Student: This site on the DUF4176 domain-containing protein of Bombilactobacillus thymidiniphilus mixes aromatic and aliphatic side chains with acids, lysines and polar groups. How can a nanobody cover the greasy parts while satisfying the polar ones?

The target is: MNDTILPIGSIVTLQQSTAVPVMIINRTPLYYEKDKCLGYVDYSSVLYPEGLDGDGQELYYFNQEDIADILFLGYRDAEELEFENNYDDIKATFKYPKLTIPVADSDTNPEN

The starting nanobody, numbered sequentially like the target, is: EVQLVESGGGLVQAGGSLRLSCVASGITIRYDTMAWYRQPPGNERDWVATIEGGLTYYADSVKGRFTVSRDNAKNTLYLQMNSLEPEDTATYYCWDFFYDIWGQGTLVTVSS

Here is the predicted structure of the unmutated complex.
Amino acid sequence: MNDTILPIGSIVTLQQSTAVPVMIINRTPLYYEKDKCLGYVDYSSVLYPEGLDGDGQELYYFNQEDIADILFLGYRDAEELEFENNYDDIKATFKYPKLTIPVADSDTNPEN
Amino acid sequence: EVQLVESGGGLVQAGGSLRLSCVASGITIRYDTMAWYRQPPGNERDWVATIEGGLTYYADSVKGRFTVSRDNAKNTLYLQMNSLEPEDTATYYCWDFFYDIWGQGTLVTVSS
Repeated sequence: MNDTILPIGSIVTLQQSTAVPVMIINRTPLYYEKDKCLGYVDYSSVLYPEGLDGDGQELYYFNQEDIADILFLGYRDAEELEFENNYDDIKATFKYPKLTIPVADSDTNPEN
Repeated sequence: EVQLVESGGGLVQAGGSLRLSCVASGITIRYDTMAWYRQPPGNERDWVATIEGGLTYYADSVKGRFTVSRDNAKNTLYLQMNSLEPEDTATYYCWDFFYDIWGQGTLVTVSS
């Protein structure tokens, strides 16, 4: 399946902005506003090659559909492959909605 | 058969520390997004901290005092609580977002 979740360490460009690639550091991050969980997105990331900047606070959130190009696929061990293969089944159990950009980048109120 | 079981709560004086544990059985939590919540007496359940892979996020009221961590070998989530205040008195719950399961809670009472 071509929308298999990407491993941590993958480097991609985003359709909204291709100027600087991002490196995936987590999958299924939750998005909170005023300590209330609003939903999730597929990835959180840092700028490549800058990494975490100064305070370690600047994360870039996006979904599979926001990816323009995959520049590098991260490392996969056996447990990572099992997670990727089961991701669709795990995703079916989520109780919170998948959010869309720009809600994850800004404090706007799009509906999922 | 899938459960989360919290432990480590108790009575502690203000300024003290406790470490809460959340042991998972029936699932492997290594890749799961997980969180700690707390319910003060007579109040709603409030978000405390989230762990997503190696990244951690905290409610403003606990930043710098609480640390969430995970031991994948023991399949256990921890909450280290330092510099406890009477306002931290609550039942603490761990939550696994992937399966939407909660533990039964462990009571923390902070006396002045």

Tutor: Any polar group it buries needs a partner to replace water. All structures and binding outcomes here are computed, not measured.

Student: The first step changes the binder by L55Y and A59H in CDR2 and F98Y in CDR3. What happens?

Tutor: The start has no reliable pose, so its contacts are unknown. Predicted binding is improved, and all three changes stay. Y55 rests on target N26 and L59, and H59 hydrogen-bonds to target D35. Y98 lies against target T28, F83, I90 and F94 and hydrogen-bonds to T28. Tyrosine plausibly suits this greasy patch with a polar edge, but the credit is shared.

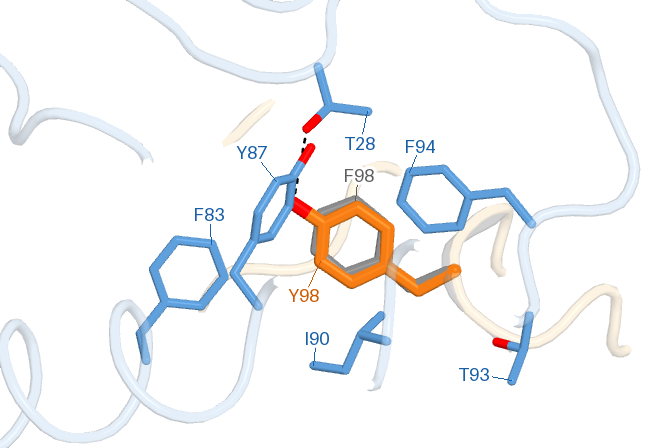
F98Y beside target T28, F83, I90 and F94, with the old side chain gray, the new orange and the target blue. Each close-up shows one of several predicted models, with close polar atoms joined by dashes; the description keeps to bonds found in a majority of the models.

Student: What about R30K and Y31F in CDR1, with F97M? R30 forms a salt bridge with target E79, Y31 contacts target E79, F83 and the E80 backbone, and F97 touches target T28, L30, Y40, F94 and Y96.

Tutor: A large predicted loss follows, with no dependable pose. Methionine may fill the aromatic cluster poorly, though either other change could contribute.

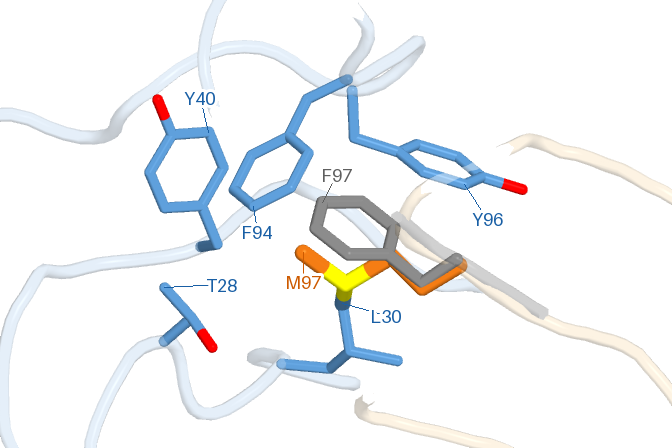
F97M among target L30, Y40, F94 and Y96.

Student: And T33S alone? This CDR1 threonine hydrogen-bonds to the target's T28 backbone and touches its L30.

Tutor: It is computed to be favorable and is kept. Serine preserves both contacts, while binder F97 gains target C37. Dropping the methyl may let neighbors settle closer.

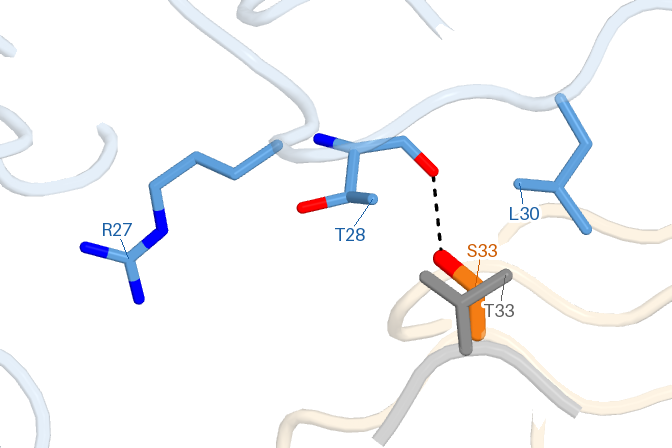
T33S beside target R27, T28 and L30.

Student: Next come T50V, E52T and F97W. In CDR2, T50 hydrogen-bonds to target Y32, and E52 touches target P29 and bonds to the L30 backbone. F97 occupies the aromatic cluster.

Tutor: Predicted binding is sharply reduced, leaving the placement uncertain. Valine lacks threonine's hydroxyl, and tryptophan may be too bulky.

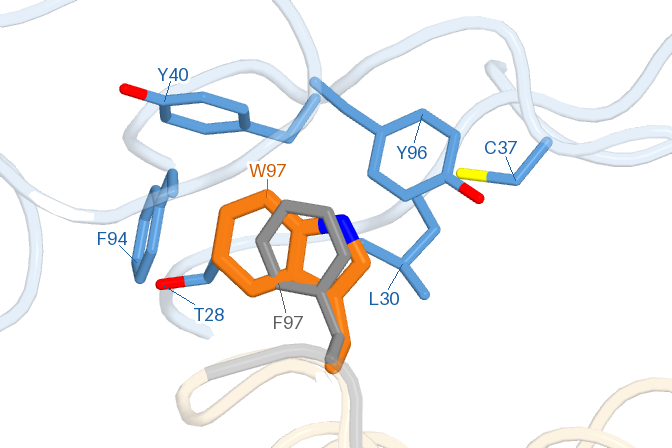
F97W overlaid on the earlier pose, near target Y40, F94 and Y96.

Student: How do A35Y, T50D and D100Y fare? A35 grazes target Y32, T50 bonds to it, and D100 lies against target K95.

Tutor: They are computed to be strongly unfavorable, and no clear pose emerges. Added bulk and charge near target Y32 may be hard to accommodate.

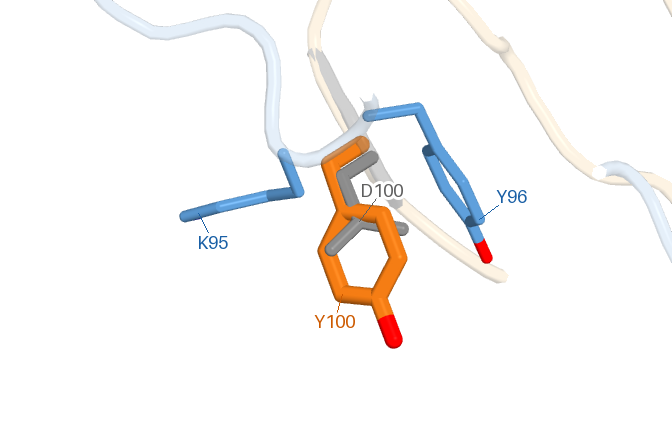
D100Y overlaid on the earlier pose, near target K95 and Y96.

Student: And Y31L, E52S and Y99M? Y31 leans on target E79 and F83, E52 meets target P29 and L30, and Y99 just brushes target I90.

Tutor: The predicted loss is large. Without a trustworthy pose, I can only suspect that removing two rings leaves the target's helices poorly covered.

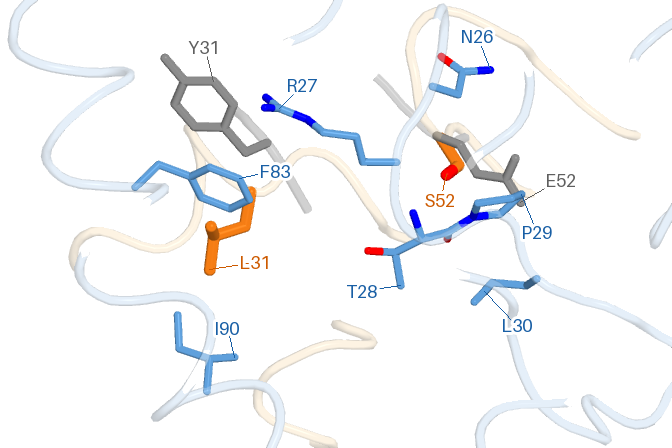
E52S and Y31L overlaid on the earlier pose, near target P29, L30 and F83.

Student: What of E52H, H59Y and F97M? E52 bonds to the target's L30 backbone, H59 bonds to its D35, and F97 sits in its aromatic cluster.

Tutor: Predicted binding falls steeply, with no settled pose. Both sets containing F97M fare badly, but this one also puts hydrogen bonds at risk.

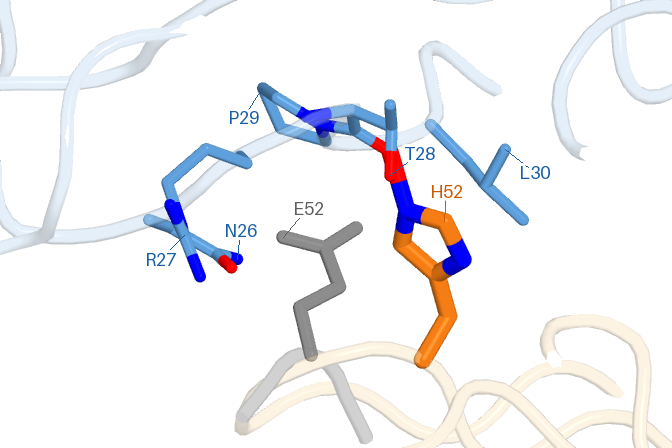
E52H beside target N26, P29 and L30.

Student: Suppose A35Y comes alone, replacing the alanine that skims target Y32?

Tutor: That is a large predicted loss, with no reliable placement. There is probably no room for a ring, so this change could by itself explain the earlier loss that included it.

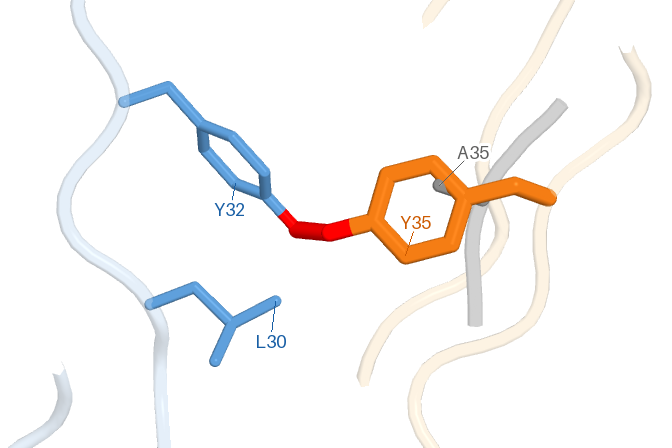
A35Y beside target L30 and Y32.

Student: Then Y31F, W95D and F97Y? Y31 touches target E79 and F83, while W95, like F97, contacts target L30, C37 and Y96.

Tutor: The set is computed to be very unfavorable, and its contacts are unresolved. Putting aspartate against a nonpolar surface is a likely cost.

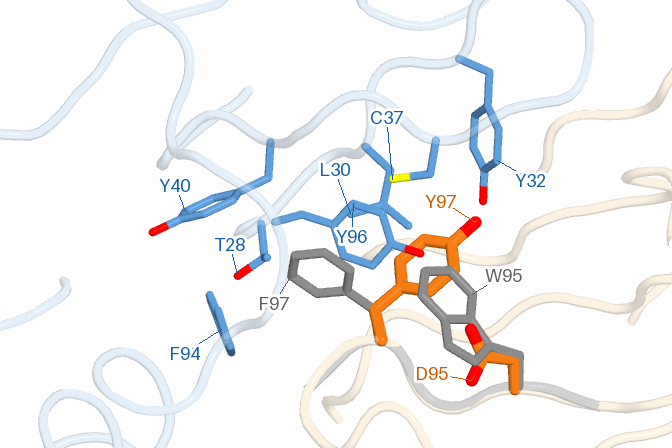
F97Y and W95D overlaid on the earlier pose, near target L30, C37 and Y96.

Student: How about Y55F, Y57F and W95R? Y55 touches target L59, Y57 meets target Y32 and bonds to the L30 backbone, and W95 covers target L30, C37 and Y96.

Tutor: Predicted binding is greatly reduced, without a credible pose. Again a charge replaces W95, although the missing hydroxyls may matter too.

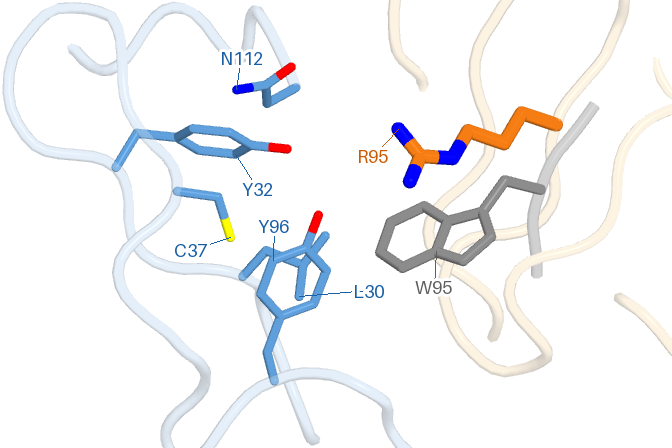
W95R beside target L30, C37 and Y96.

Student: And Y31L, E52Q and Y98L? Both tyrosines touch target F83, Y98 also bonds to target T28, and E52 meets target P29 and L30.

Tutor: This brings a heavy predicted loss and no firm pose. Leucine supplies neither a flat face nor a hydroxyl, which may be the difficulty.

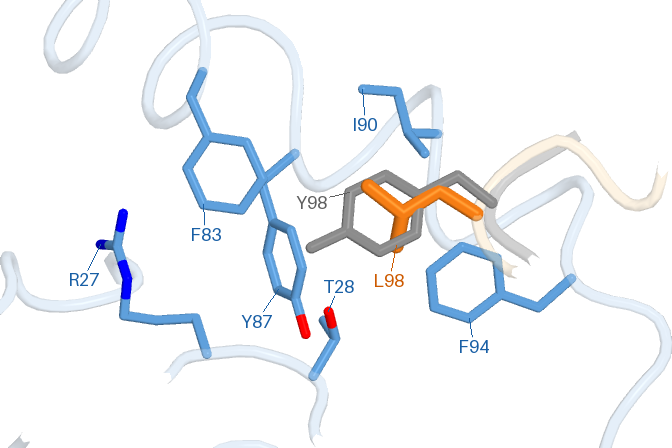
Y98L among target T28, F83, I90 and F94.

Student: What does Y55F do alone, where tyrosine rests on target L59?

Tutor: Predicted binding is reduced. F55 lies on target I25 and N26 instead. Binder E52 gains packing against target L30, but binder Y57 loses its bond to that residue's backbone. The hydroxyl may help position CDR2.

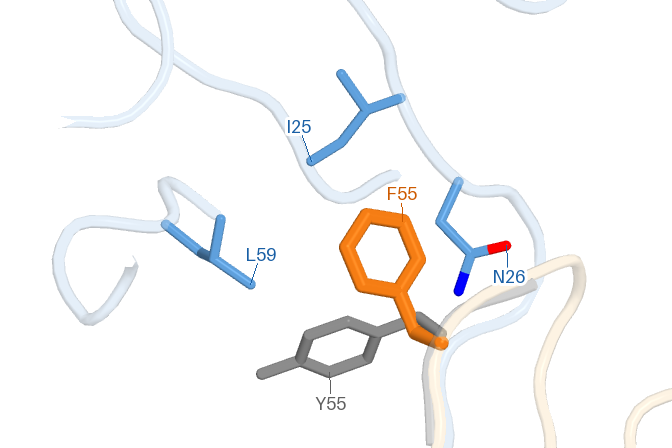
Y55F beside target I25, N26 and L59.

Student: Next are Y31R, Y57F and F97P. Y31 contacts target E79 and F83, Y57 target L30 and Y32, and F97 the aromatic cluster.

Tutor: They are computed to be highly unfavorable, with no convincing placement. Proline removes an aromatic ring and could distort CDR3, though its effect isn't isolated.

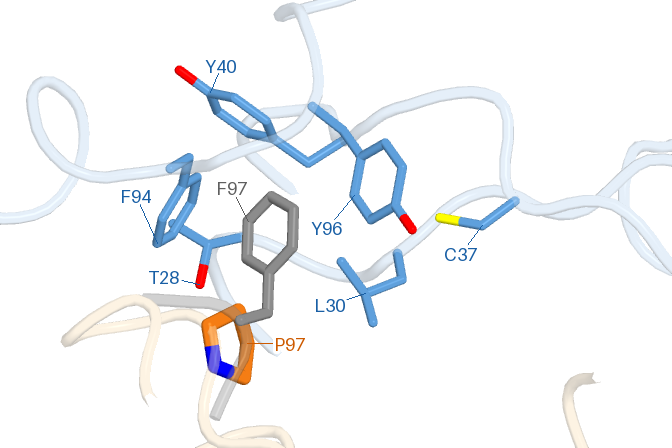
F97P among target L30, Y40, F94 and Y96.

Student: And Y31W, E52P and Y99F? Y31 lies on target E79 and F83, E52 meets target P29 and L30, and Y99 hardly reaches target I90.

Tutor: A large predicted gain makes this the best design so far. W31 keeps target E79 and F83, P52 meets target N26, and F99 rests on target I90. The pose shifts: binder S33 adds a bond to target T28, and framework Y37 packs against target Y32, replacing binder T50 as its hydrogen-bond partner. Binder R30 and Y55 lose packing on target E79 and L59, respectively. Broader nonpolar contact and a stiffer CDR2 may both help.

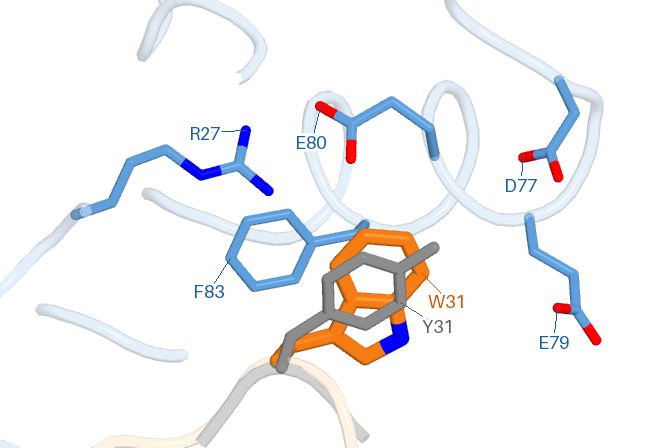
Y31W beside target E79, E80 and F83.

Student: From there, what about Y55R, Y57W and Y98R? Y55 now touches target Y61, Y57 has no consistent partner, and Y98 contacts target T28, F83, I90, T93 and F94.

Tutor: Predicted binding drops sharply, and the pose is uncertain. Arginine probably suits the greasy surroundings of position 98 poorly.

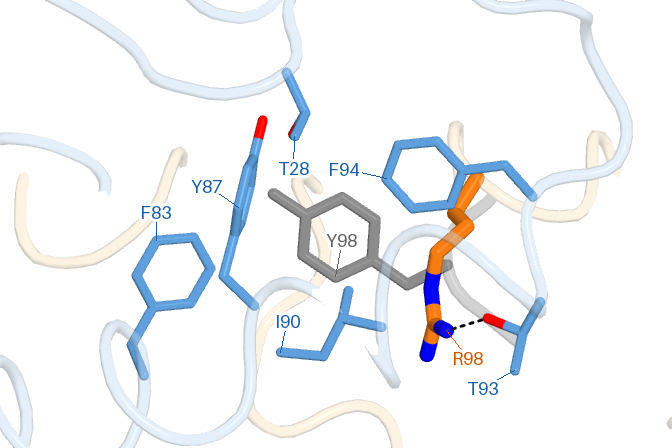
Y98R among target T28, F83, I90 and F94.

Student: Then W31V, G54I and D100A? W31 covers target E79 and F83, G54 grazes target Y61, and D100 touches target K95.

Tutor: The result is a large predicted loss with no dependable pose. Valine may be too short, and isoleucine could crowd CDR2.

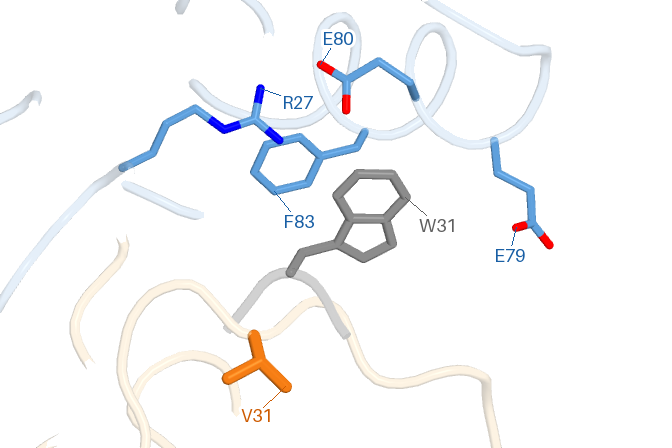
W31V overlaid on the earlier pose, near target E79 and F83.

Student: What of W31H, P52D and Y55W? W31 meets target E79 and F83, P52 target N26, and Y55 target Y61.

Tutor: They are computed to be strongly unfavorable, leaving no clear contacts to explain why. A smaller ring at 31 and a charged, looser CDR2 are candidates.

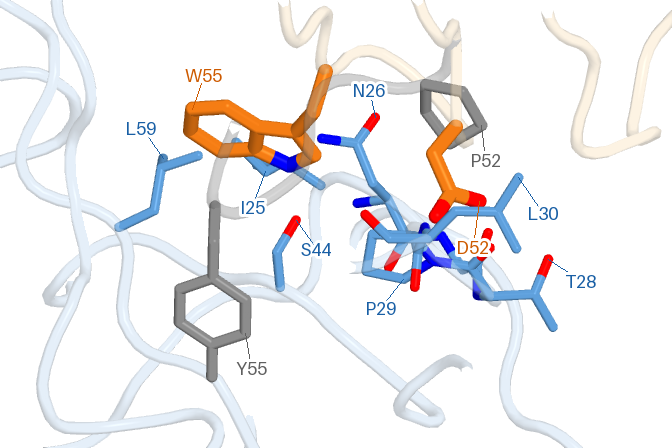
Y55W and P52D overlaid on the earlier pose, near target I25, N26 and L59.

Student: And W31Y, P52E and Y55I, starting from those same contacts?

Tutor: Predicted binding is much reduced. Y31 keeps target E79 and F83, E52 touches target P29 and bonds to N26 and the L30 backbone, and I55 meets target I25. The pose shifts, and target Y32 trades binder Y37 for a bond to binder T50. Glutamate's hydrogen bonds may not repay the lost aromatic packing.

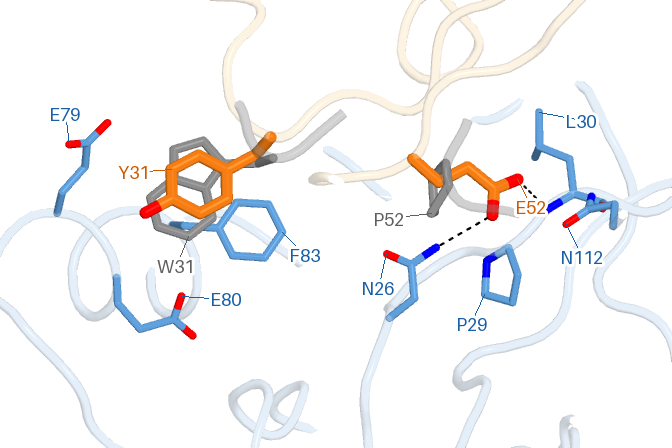
W31Y and P52E beside target N26, P29, E79 and F83.

Student: Which design is best overall?

Tutor: It carries Y31W, T33S, E52P, L55Y, A59H, F98Y and Y99F. Its predicted binding is far better than the start's, with moderate confidence in the interface.

Its sequence is: EVQLVESGGGLVQAGGSLRLSCVASGITIRWDSMAWYRQPPGNERDWVATIPGGYTYYHDSVKGRFTVSRDNAKNTLYLQMNSLEPEDTATYYCWDFYFDIWGQGTLVTVSS

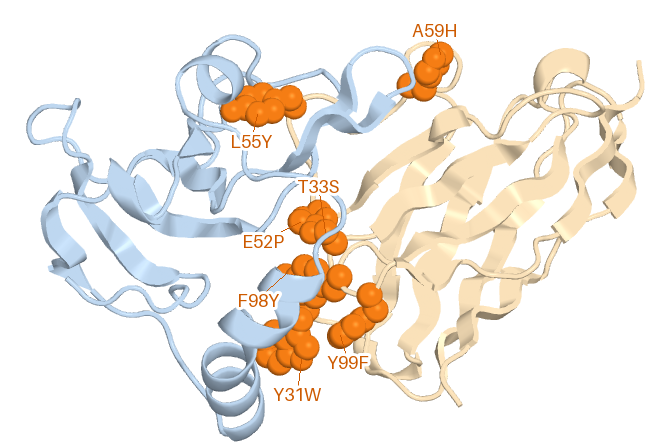
The final complex, with the target pale blue, the binder pale orange and side chains that differ from the start as orange spheres.

Student: So what does this target want?

Tutor: The predictions favor an aromatic CDR3: W95 against target Y96, F97 among target L30, Y40, F94 and Y96, Y98 reaching from target T28 to F83 and I90, and F99 on target I90. Around it, they favor W31 over target F83, R30 paired with target E79, P52 at target N26, H59 bonded to target D35, and framework Y37 and W47 on target Y32.

Most of that rests on grouped changes or modelled contacts. Single changes support only serine over threonine at 33, alanine over tyrosine at 35, and tyrosine over phenylalanine at 55. The predictions disfavor bulk at 35 and sets that replace the rings at 31, 95, 97 or 98 with charged or aliphatic side chains.